The target is small ribosomal subunit protein uS4, or possibly one domain of it.

Target sequence: MHLREKQKVKKTYGLQEKQFRNYFEKAERMKGVTGENLLQLLERRLDNVVYRMGIAASRTEARQVVGHKHVSVNGKPVNIPSYLVKPGDVVAVRDGAKEHLRIKGALDAASRRGFPSWVEVDAGKQSGVFQSVPDRSDLPSDINENLIVELYSK

Starting nanobody, numbered sequentially along the chain: QVQLVETGGGLVQAGGSLRLSCAASGNTSGISMMGWYRQAPGKQRELVAAIATYGGAVYADSVQGRFTISRDNAKNAVYLQMNSLTPEDTAVYFCNATVFRRGRPRVSEDYWGQGTQVTVSS

Predicted structure:
């Protein structure tokens, strides 16, 4: 149960054990509830934000989009999937990537489905604003992050 | 229900500078980004620069390093400082505001100013 919950979250965000443990340790040092802090750090990853904004159809695609320098953060190219996005940051598809069919298709589908409440996305401009770090209530209720905290506290 | 008024356009020689201003009035709640687009004769309107409420900004590649966008949230105003102007910058410059309204899906609405002419002579 505990290990399965950890592996589920690692797979969701595409992280290896060392990276995931590093995020857990960072979350422990932060003020607040460790489990919530962990999820919020994972949600702030640039590859995840690119996915949440609909610029890519999956987090795996989002990681590729980021790694290929197809996005900018506040006008500067960033190719680091683990870059931590801050509230107010503008994430945009760079001019050289705006005609890529996979990105256009992803944004079209996402605009029909709807975007998460903590991002503001203009699909036509292929850009968005990371408005806020999502609260725990904004994230899937079926994740039991306390099981992960208990696992690492052994 | 948002009105945008641009000022500051005009004629300038190549190498010169201009500062554009745009003020929003009306129902300004929900404005997420403000910015500038331009349209030269016979061309499509293109993004020049945009800035989010909390200061994140993006620029077209052609103006990066020459133009600076800034925002005064208390006045609901956005400014574009344009330096090292070239004749290729000649266009009508439009102020834009993007507003997000509640709903499913979240819906963006764009508001546009009337445009202000910028002419750069060689």
């Amino acid at each position: 149960m505990h290990l399965r919950e950890k592996q589920k979250v690692k797979k969701t965000y595409g992280l290896q054990e060392k990276q995931f443990r590093n995020y857990f340790e960072k979350a422990e040092r932060m003020k607040g509830v460790t489990g919530e802090n962990l999820l919020q750090l994972l949600e702030r990853r640039l590859d995840n934000v690119v996915y949440r904004m609909g610029i890519a159809a999956s987090r795996t695609e989002a990681r590729q989009v980021v790694g290929h320098k197809h996005v900018s953060v506040n006008g500067k190219p960033v190719n680091i999937p683990s870059y931590l996005v801050k509230p107010g940051d503008v994430v945009a598809v760079r001019d050289g990537a705006k005609e890529h069919l996979r990105i256009k298709g992803a944004l079209d589908a996402a605009s029909r489905r709807g975007f998460p409440s903590w991002v503001e996305v203009d699909a036509g401009k292929q850009s968005g604003v990371f408005q806020s770090v999502p609260d725990r209530s904004d994230l899937p209720s079926d994740i039991n992050e306390n099981l992960i905290v208990e696992l690492y506290s052994k | 229900q948002v009105q945008l008024v641009e000022t500051g356009g005009g004629l300038v020689q190549a190498g010169g500078s201009l500062r554009l201003s745009c003020a929003a009035s009306g129902n300004t709640s929900g404005i997420s980004m403000m910015g500038w687009y331009r349209q030269a004769p016979g061309k499509q309107r293109e993004l020049v620069a945009a800035i989010a409420t909390y200061g994140g900004a993006v620029y077209a590649d052609s103006v990066q390093g020459r133009f600076t966008i800034s925002r005064d949230n208390a006045k609901n105003a956005v400014y574009l400082q344009m330096n090292s102007l070239t004749p290729e910058d000649t266009a009508v410059y439009f102020c834009n505001a993007t507003v997000f309204r509640r709903g499913r899906p979240r819906v963006s609405e764009d508001y546009w100013g009337q445009g202000t002419q910028v002419t750069v002579s060689s």

All structures here are computed, and each change in binding reflects how a prediction rates that variant's interface, with nothing measured in the lab.

## Step 1: Tyr54Arg

Replacing Tyr54, in the binder's CDR2, with arginine is strongly favored by the calculation. The tyrosine rests against the target's Gly88. Arginine keeps that contact, extends it to the neighboring loop residue Pro87, and forms a hydrogen bond with the Pro87 backbone. A long, flexible side chain with a positive tip seems to suit this spot better than an aromatic ring. The variant becomes the best design so far.

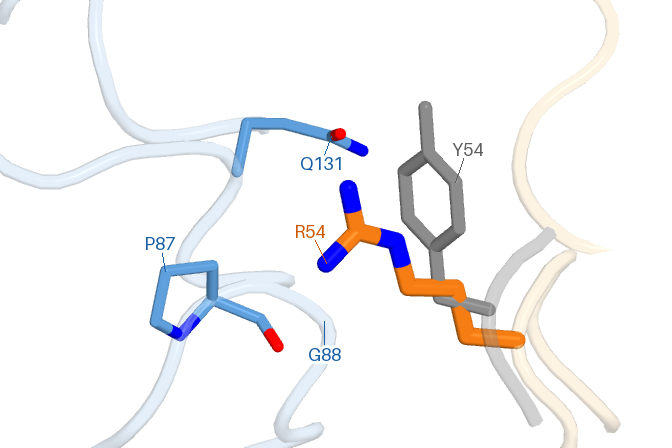
Tyr54Arg beside the target's Pro87, Gly88 and Gln131, with the old side chain in gray, the new one in orange and target residues in blue. Throughout, dashed lines are the polar contacts of just the one model drawn; the description keeps to bonds found in a majority of the models.

## Step 2: Phe100Leu

With leucine in place of Phe100 in CDR3, the nanobody is predicted to bind more weakly. Phenylalanine lies against Glu120 and Val121 on a target strand, while leucine reaches only Glu120. Elsewhere, the binder's Arg54 gains a hydrogen bond to the backbone of target Gln131, but its Met33 and Tyr37 lose their contacts with target Val129 and Lys125, respectively. Being hydrophobic is apparently not enough at this position, and Phe100 stays.

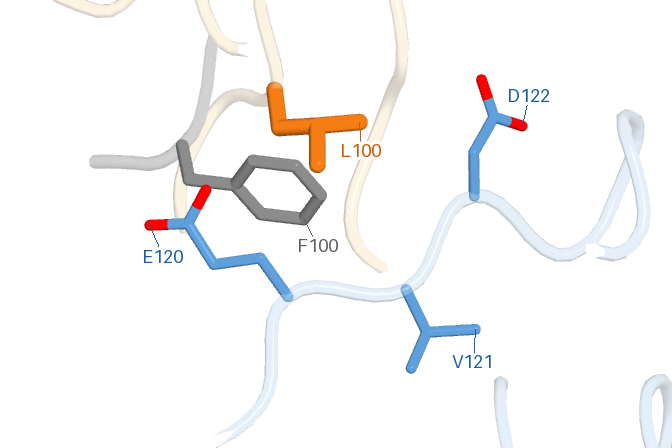
Phe100Leu with the target's Glu120, Val121 and Asp122.

## Step 3: Thr98Ile

The calculation disfavors Thr98Ile, also in CDR3. In the best design so far, the threonine hydroxyl forms hydrogen bonds with the target's Asp122 and Lys125. Isoleucine touches the same residues but has no polar group to offer them. The binder's Asn96 also loses its hydrogen bond to Lys125, although its Arg106 gains one to the backbone of target Ser117. The likely cost is a greasy side chain set against charged groups that need polar partners, so threonine is kept.

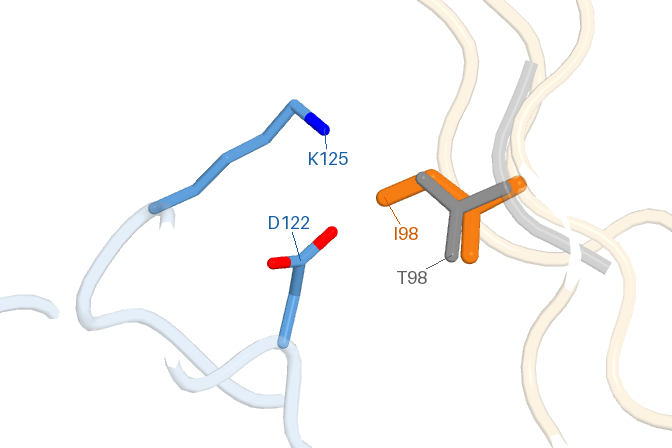
Thr98Ile next to Asp122 and Lys125 of the target.

## Step 4: Phe100His

Histidine at binder position 100 leads to weaker predicted binding. It preserves the contact with target Glu120, but trades phenylalanine's snug fit against Val121 for a hydrogen bond to that residue's backbone. The binder's Arg106 again finds the backbone of target Ser117. These new bonds do not appear to make up for a smaller, more polar ring, and the substitution is dropped.

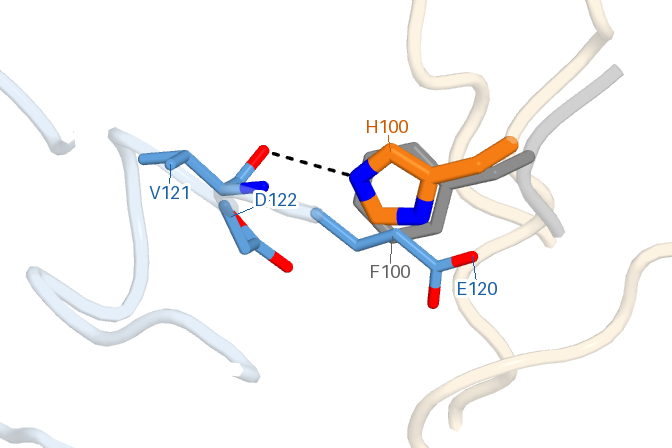
Phe100His alongside target residues Glu120, Val121 and Asp122.

## Step 5: Phe100Arg

Phe100Arg is strongly disfavored by the calculation. A positive charge might look attractive near the target's acidic Glu120 and Asp122, yet the variant yields no reliable bound structure, so its contacts cannot be read. Losing the flat, nonpolar face that covers Glu120 and Val121 is a plausible cause. The binder keeps its phenylalanine.

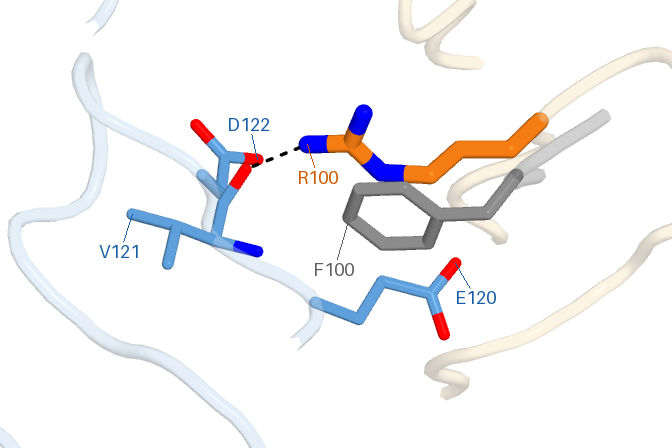
Phe100Arg near the target's Glu120, Val121 and Asp122.

## Step 6: Phe100Val

Valine at the same CDR3 position is predicted to bind much more weakly. Here too, the model cannot place the nanobody with confidence. Valine is short and branches close to the backbone, so it probably cannot span the target's Glu120 and Val121 as the ring does. Together with leucine, histidine and arginine, it points to a need for a large, nonpolar aromatic group, and Phe100 remains.

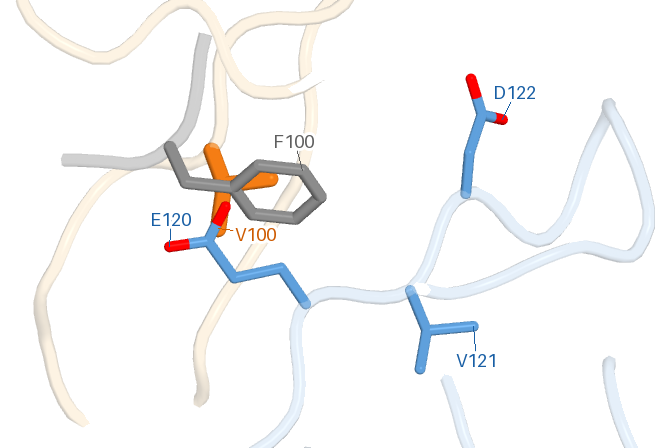
Phe100Val shown with Glu120, Val121 and Asp122 of the target.

## Step 7: Arg54Glu

Changing the binder's Arg54 to glutamate weakens predicted binding sharply. Arginine lies along the target's Pro87 and Gly88 and donates a hydrogen bond to the Pro87 backbone, whereas the glutamate variant has no dependable docked arrangement. A negative carboxylate would be a poor partner for a backbone carbonyl oxygen, which may be part of the reason. Arg54 is retained.

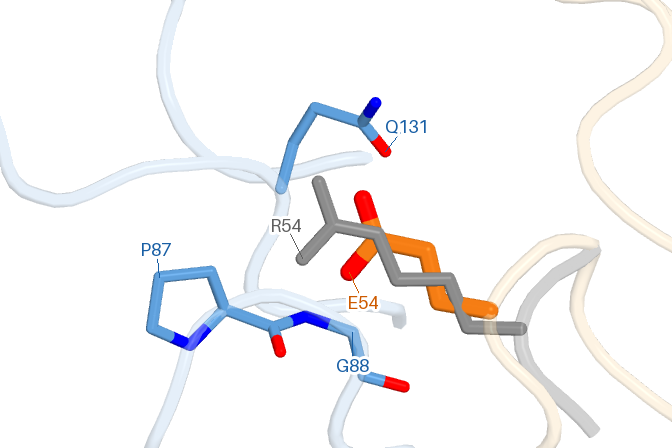
Arg54Glu with target residues Pro87, Gly88 and Gln131.

## Step 8: Pro105Tyr

Pro105Tyr, in CDR3, is neither favored nor disfavored to any real degree. The proline touches the target's Gly114, while the tyrosine makes no consistent contact with the target. Since that contact can go at no clear cost, it probably contributes little. With nothing gained, the design keeps Pro105.

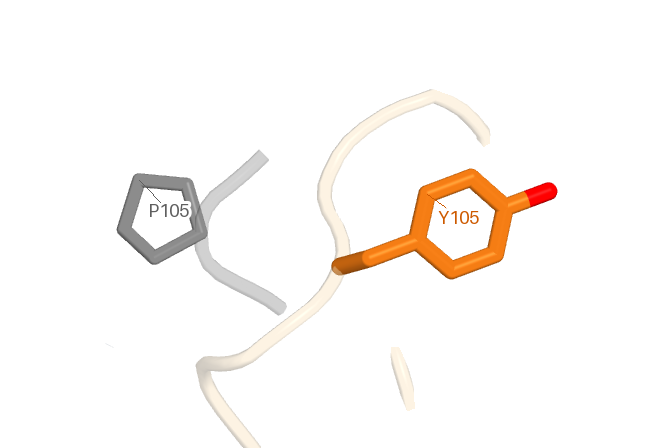
Pro105Tyr, with the old binder laid onto the new pose and no target residue close enough to be drawn.

## Step 9: Gly56Pro

The calculation strongly disfavors proline in place of Gly56 in CDR2. The glycine only grazes the target's Asn74 and Val90, and the proline variant gives no trustworthy complex. Glycine can adopt backbone angles that proline cannot, and it leaves room where a ring might collide. Either effect could disturb the binder's adjacent Ala57, which forms a backbone-to-backbone hydrogen bond with target Gly75. Glycine stays.

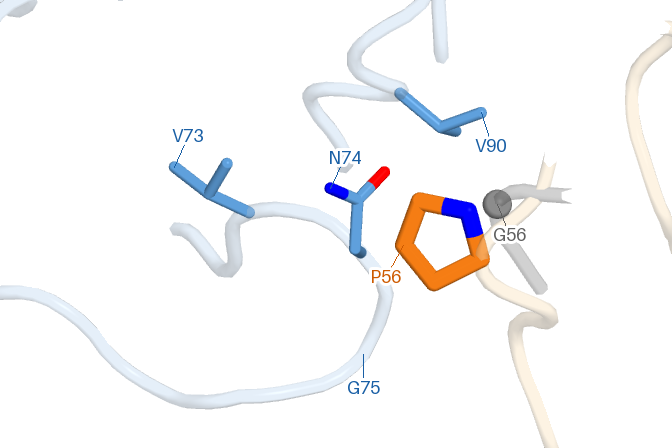
Gly56Pro, with the variant laid onto the earlier design's pose, near the target's Val73, Asn74, Gly75 and Val90.

## Step 10: Arg54Lys

Lysine at binder position 54 leaves predicted binding about the same. It still touches the target's Gly88, but has neither arginine's contact with Pro87 nor its backbone hydrogen bond, so that bond alone is unlikely to explain step 1. Arginine and lysine both do well where tyrosine and glutamate do not, which suggests that a long, positively charged side chain is what matters. The contacts reveal no acidic partner to account for this preference. Arg54 is carried forward.

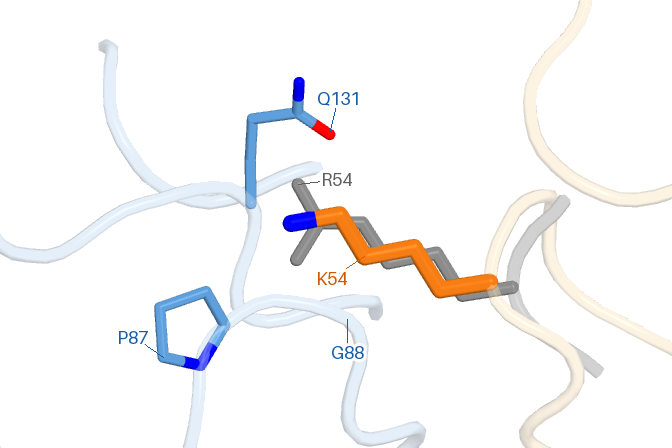
Arg54Lys beside Pro87, Gly88 and Gln131 of the target.

## Step 11: Ala52Met

With Ala52Met in CDR2, the nanobody is predicted to bind far more weakly. Alanine makes only light contact with the target's Val90 and Val129. A longer hydrophobic side chain might seem a natural match for these valines, but the prediction settles on no convincing binding mode. There may simply be no room for methionine, as a light contact need not mean an empty cavity. The alanine is kept.

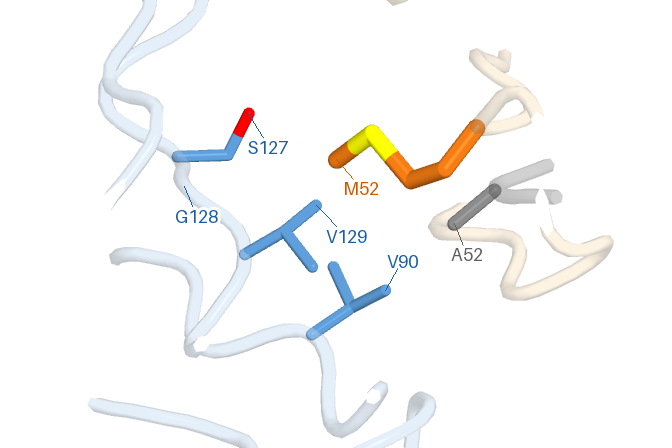
Ala52Met with the target's Val90, Ser127, Gly128 and Val129.

## Step 12: Met33Phe

Swapping Met33 in CDR1 for phenylalanine gives much tighter predicted binding. Methionine touches the target's Val90 and Val129. The ring keeps both and also reaches Asp122, Lys125, Ser127 and Gly128, while the binder's Leu47 and Ala50 come into contact with Lys125.

The binder's Asp110 loses its salt bridge to that lysine, but the broader fit appears to outweigh the loss. A flat ring is well suited to covering strand residues with small side chains, along with the hydrocarbon stem of a lysine. This variant, with Arg54 and Phe33, is now the best design so far.

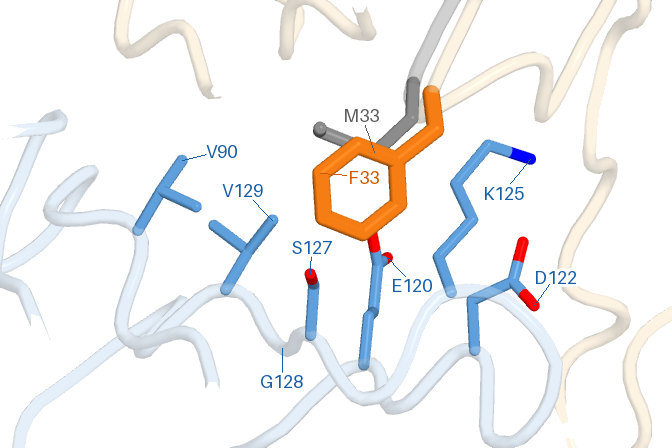
Met33Phe among target residues Val90, Glu120, Asp122, Lys125, Ser127, Gly128 and Val129.

## Step 13: Pro105Gln

Glutamine at CDR3 position 105 makes little difference to the calculation. Like tyrosine, it gives up proline's contact with target Gly114 and finds no lasting replacement. Similar results for such different side chains suggest a tolerant position at the edge of the interface. Proline again stays.

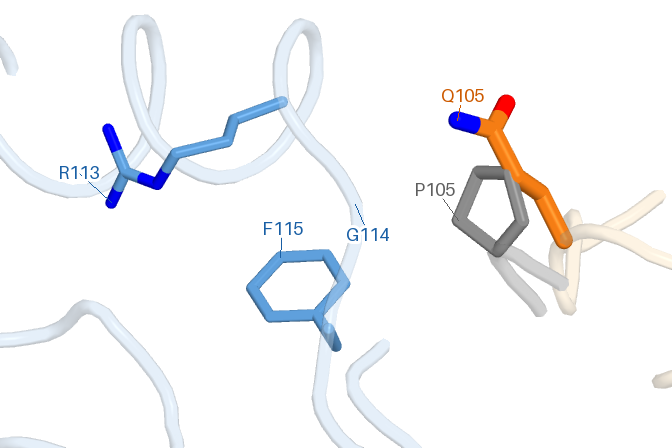
Pro105Gln near the target's Arg113, Gly114 and Phe115.

## Step 14: Phe33Leu

Phe33Leu is predicted to bind much more weakly than the best design so far. Of the broad patch under the binder's ring, leucine touches only target Val129. The binder's Leu47 and Ala50 also lose contact with target Lys125, though its Val58 picks up target Val90. With both methionine and leucine falling short, the breadth and flatness of the ring seem to count for more than hydrophobicity alone. Phe33 is retained.

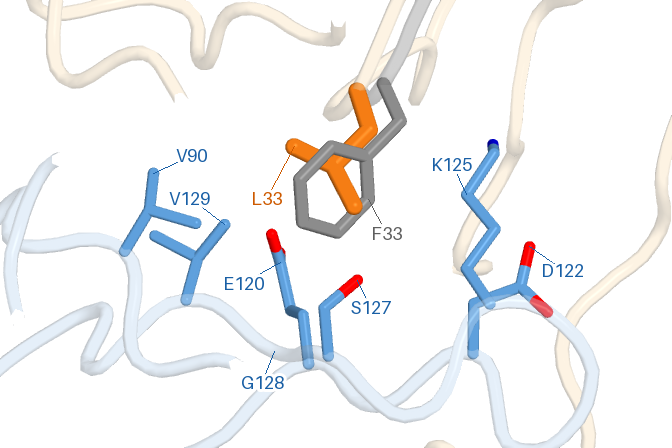
Phe33Leu with Val90, Glu120, Asp122, Lys125, Ser127, Gly128 and Val129 of the target.

## Step 15: Ala50Phe

The calculation favors phenylalanine in place of Ala50 in CDR2. Alanine touches only the target's Lys125, whereas the ring also reaches Val90 and Ser127, and the binder's Val58 gains a contact with target Ala92. Unlike position 52, this site seems to have space to fill, letting the new ring extend the patch that Phe33 already covers. The substitution is kept.

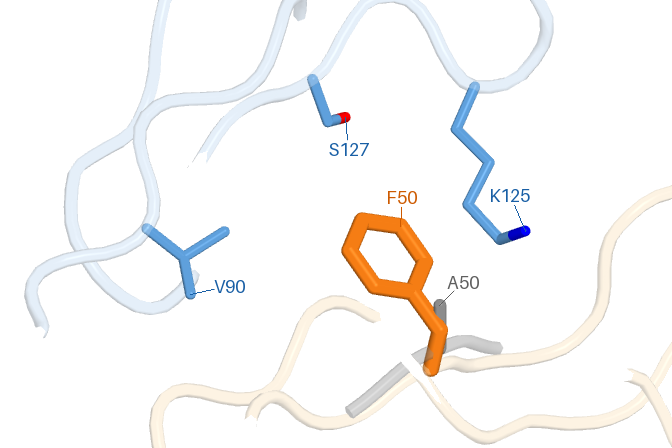
Ala50Phe beside the target's Val90, Lys125 and Ser127.

## The resulting design

The best design overall combines Met33Phe, Ala50Phe and Tyr54Arg. It is predicted to bind far more tightly than the starting nanobody, and its interface is modelled with confidence.

Final sequence: QVQLVETGGGLVQAGGSLRLSCAASGNTSGISFMGWYRQAPGKQRELVAFIATRGGAVYADSVQGRFTISRDNAKNAVYLQMNSLTPEDTAVYFCNATVFRRGRPRVSEDYWGQGTQVTVSS

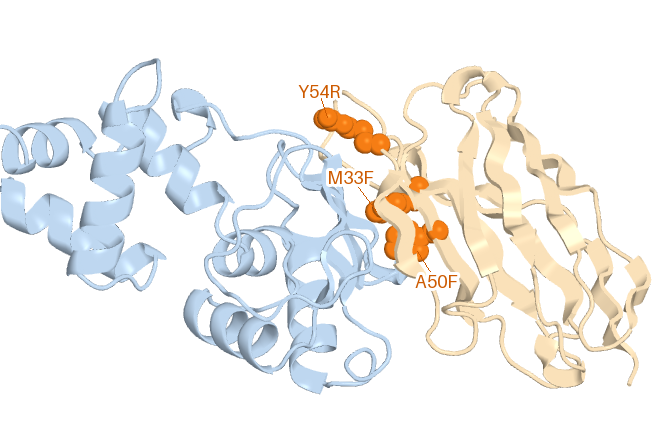
The whole final complex, with the target in pale blue, the binder in pale orange and the side chains that differ from the start as orange spheres.

## What this target wants

The predictions favor aromatic rings laid across the target's strands. The binder's Phe33 and Phe50 share the surface around target Val90, Lys125 and Ser127, with Phe33 extending to Val129, while its Phe100 covers target Glu120 and Val121. Every alternative tried at positions 33 and 100 fares worse than phenylalanine.

Around those rings, the predictions favor a small hydrogen-bonding side chain at binder position 98, facing target Asp122 and Lys125, and arginine or lysine at position 54, near target Gly88. Other polar links persist from the start, though they were never tested by substitution: binder Ser32 and Arg106 to target Glu120, binder Asn96 to target Lys125, and binder Ala57 to the backbone of target Gly75.

On the binder, the calculations argue against a negative charge at 54, a nonpolar replacement for Thr98, extra bulk at 52 and proline at 56. Position 105 tolerates both changes tried, with no predicted gain from either.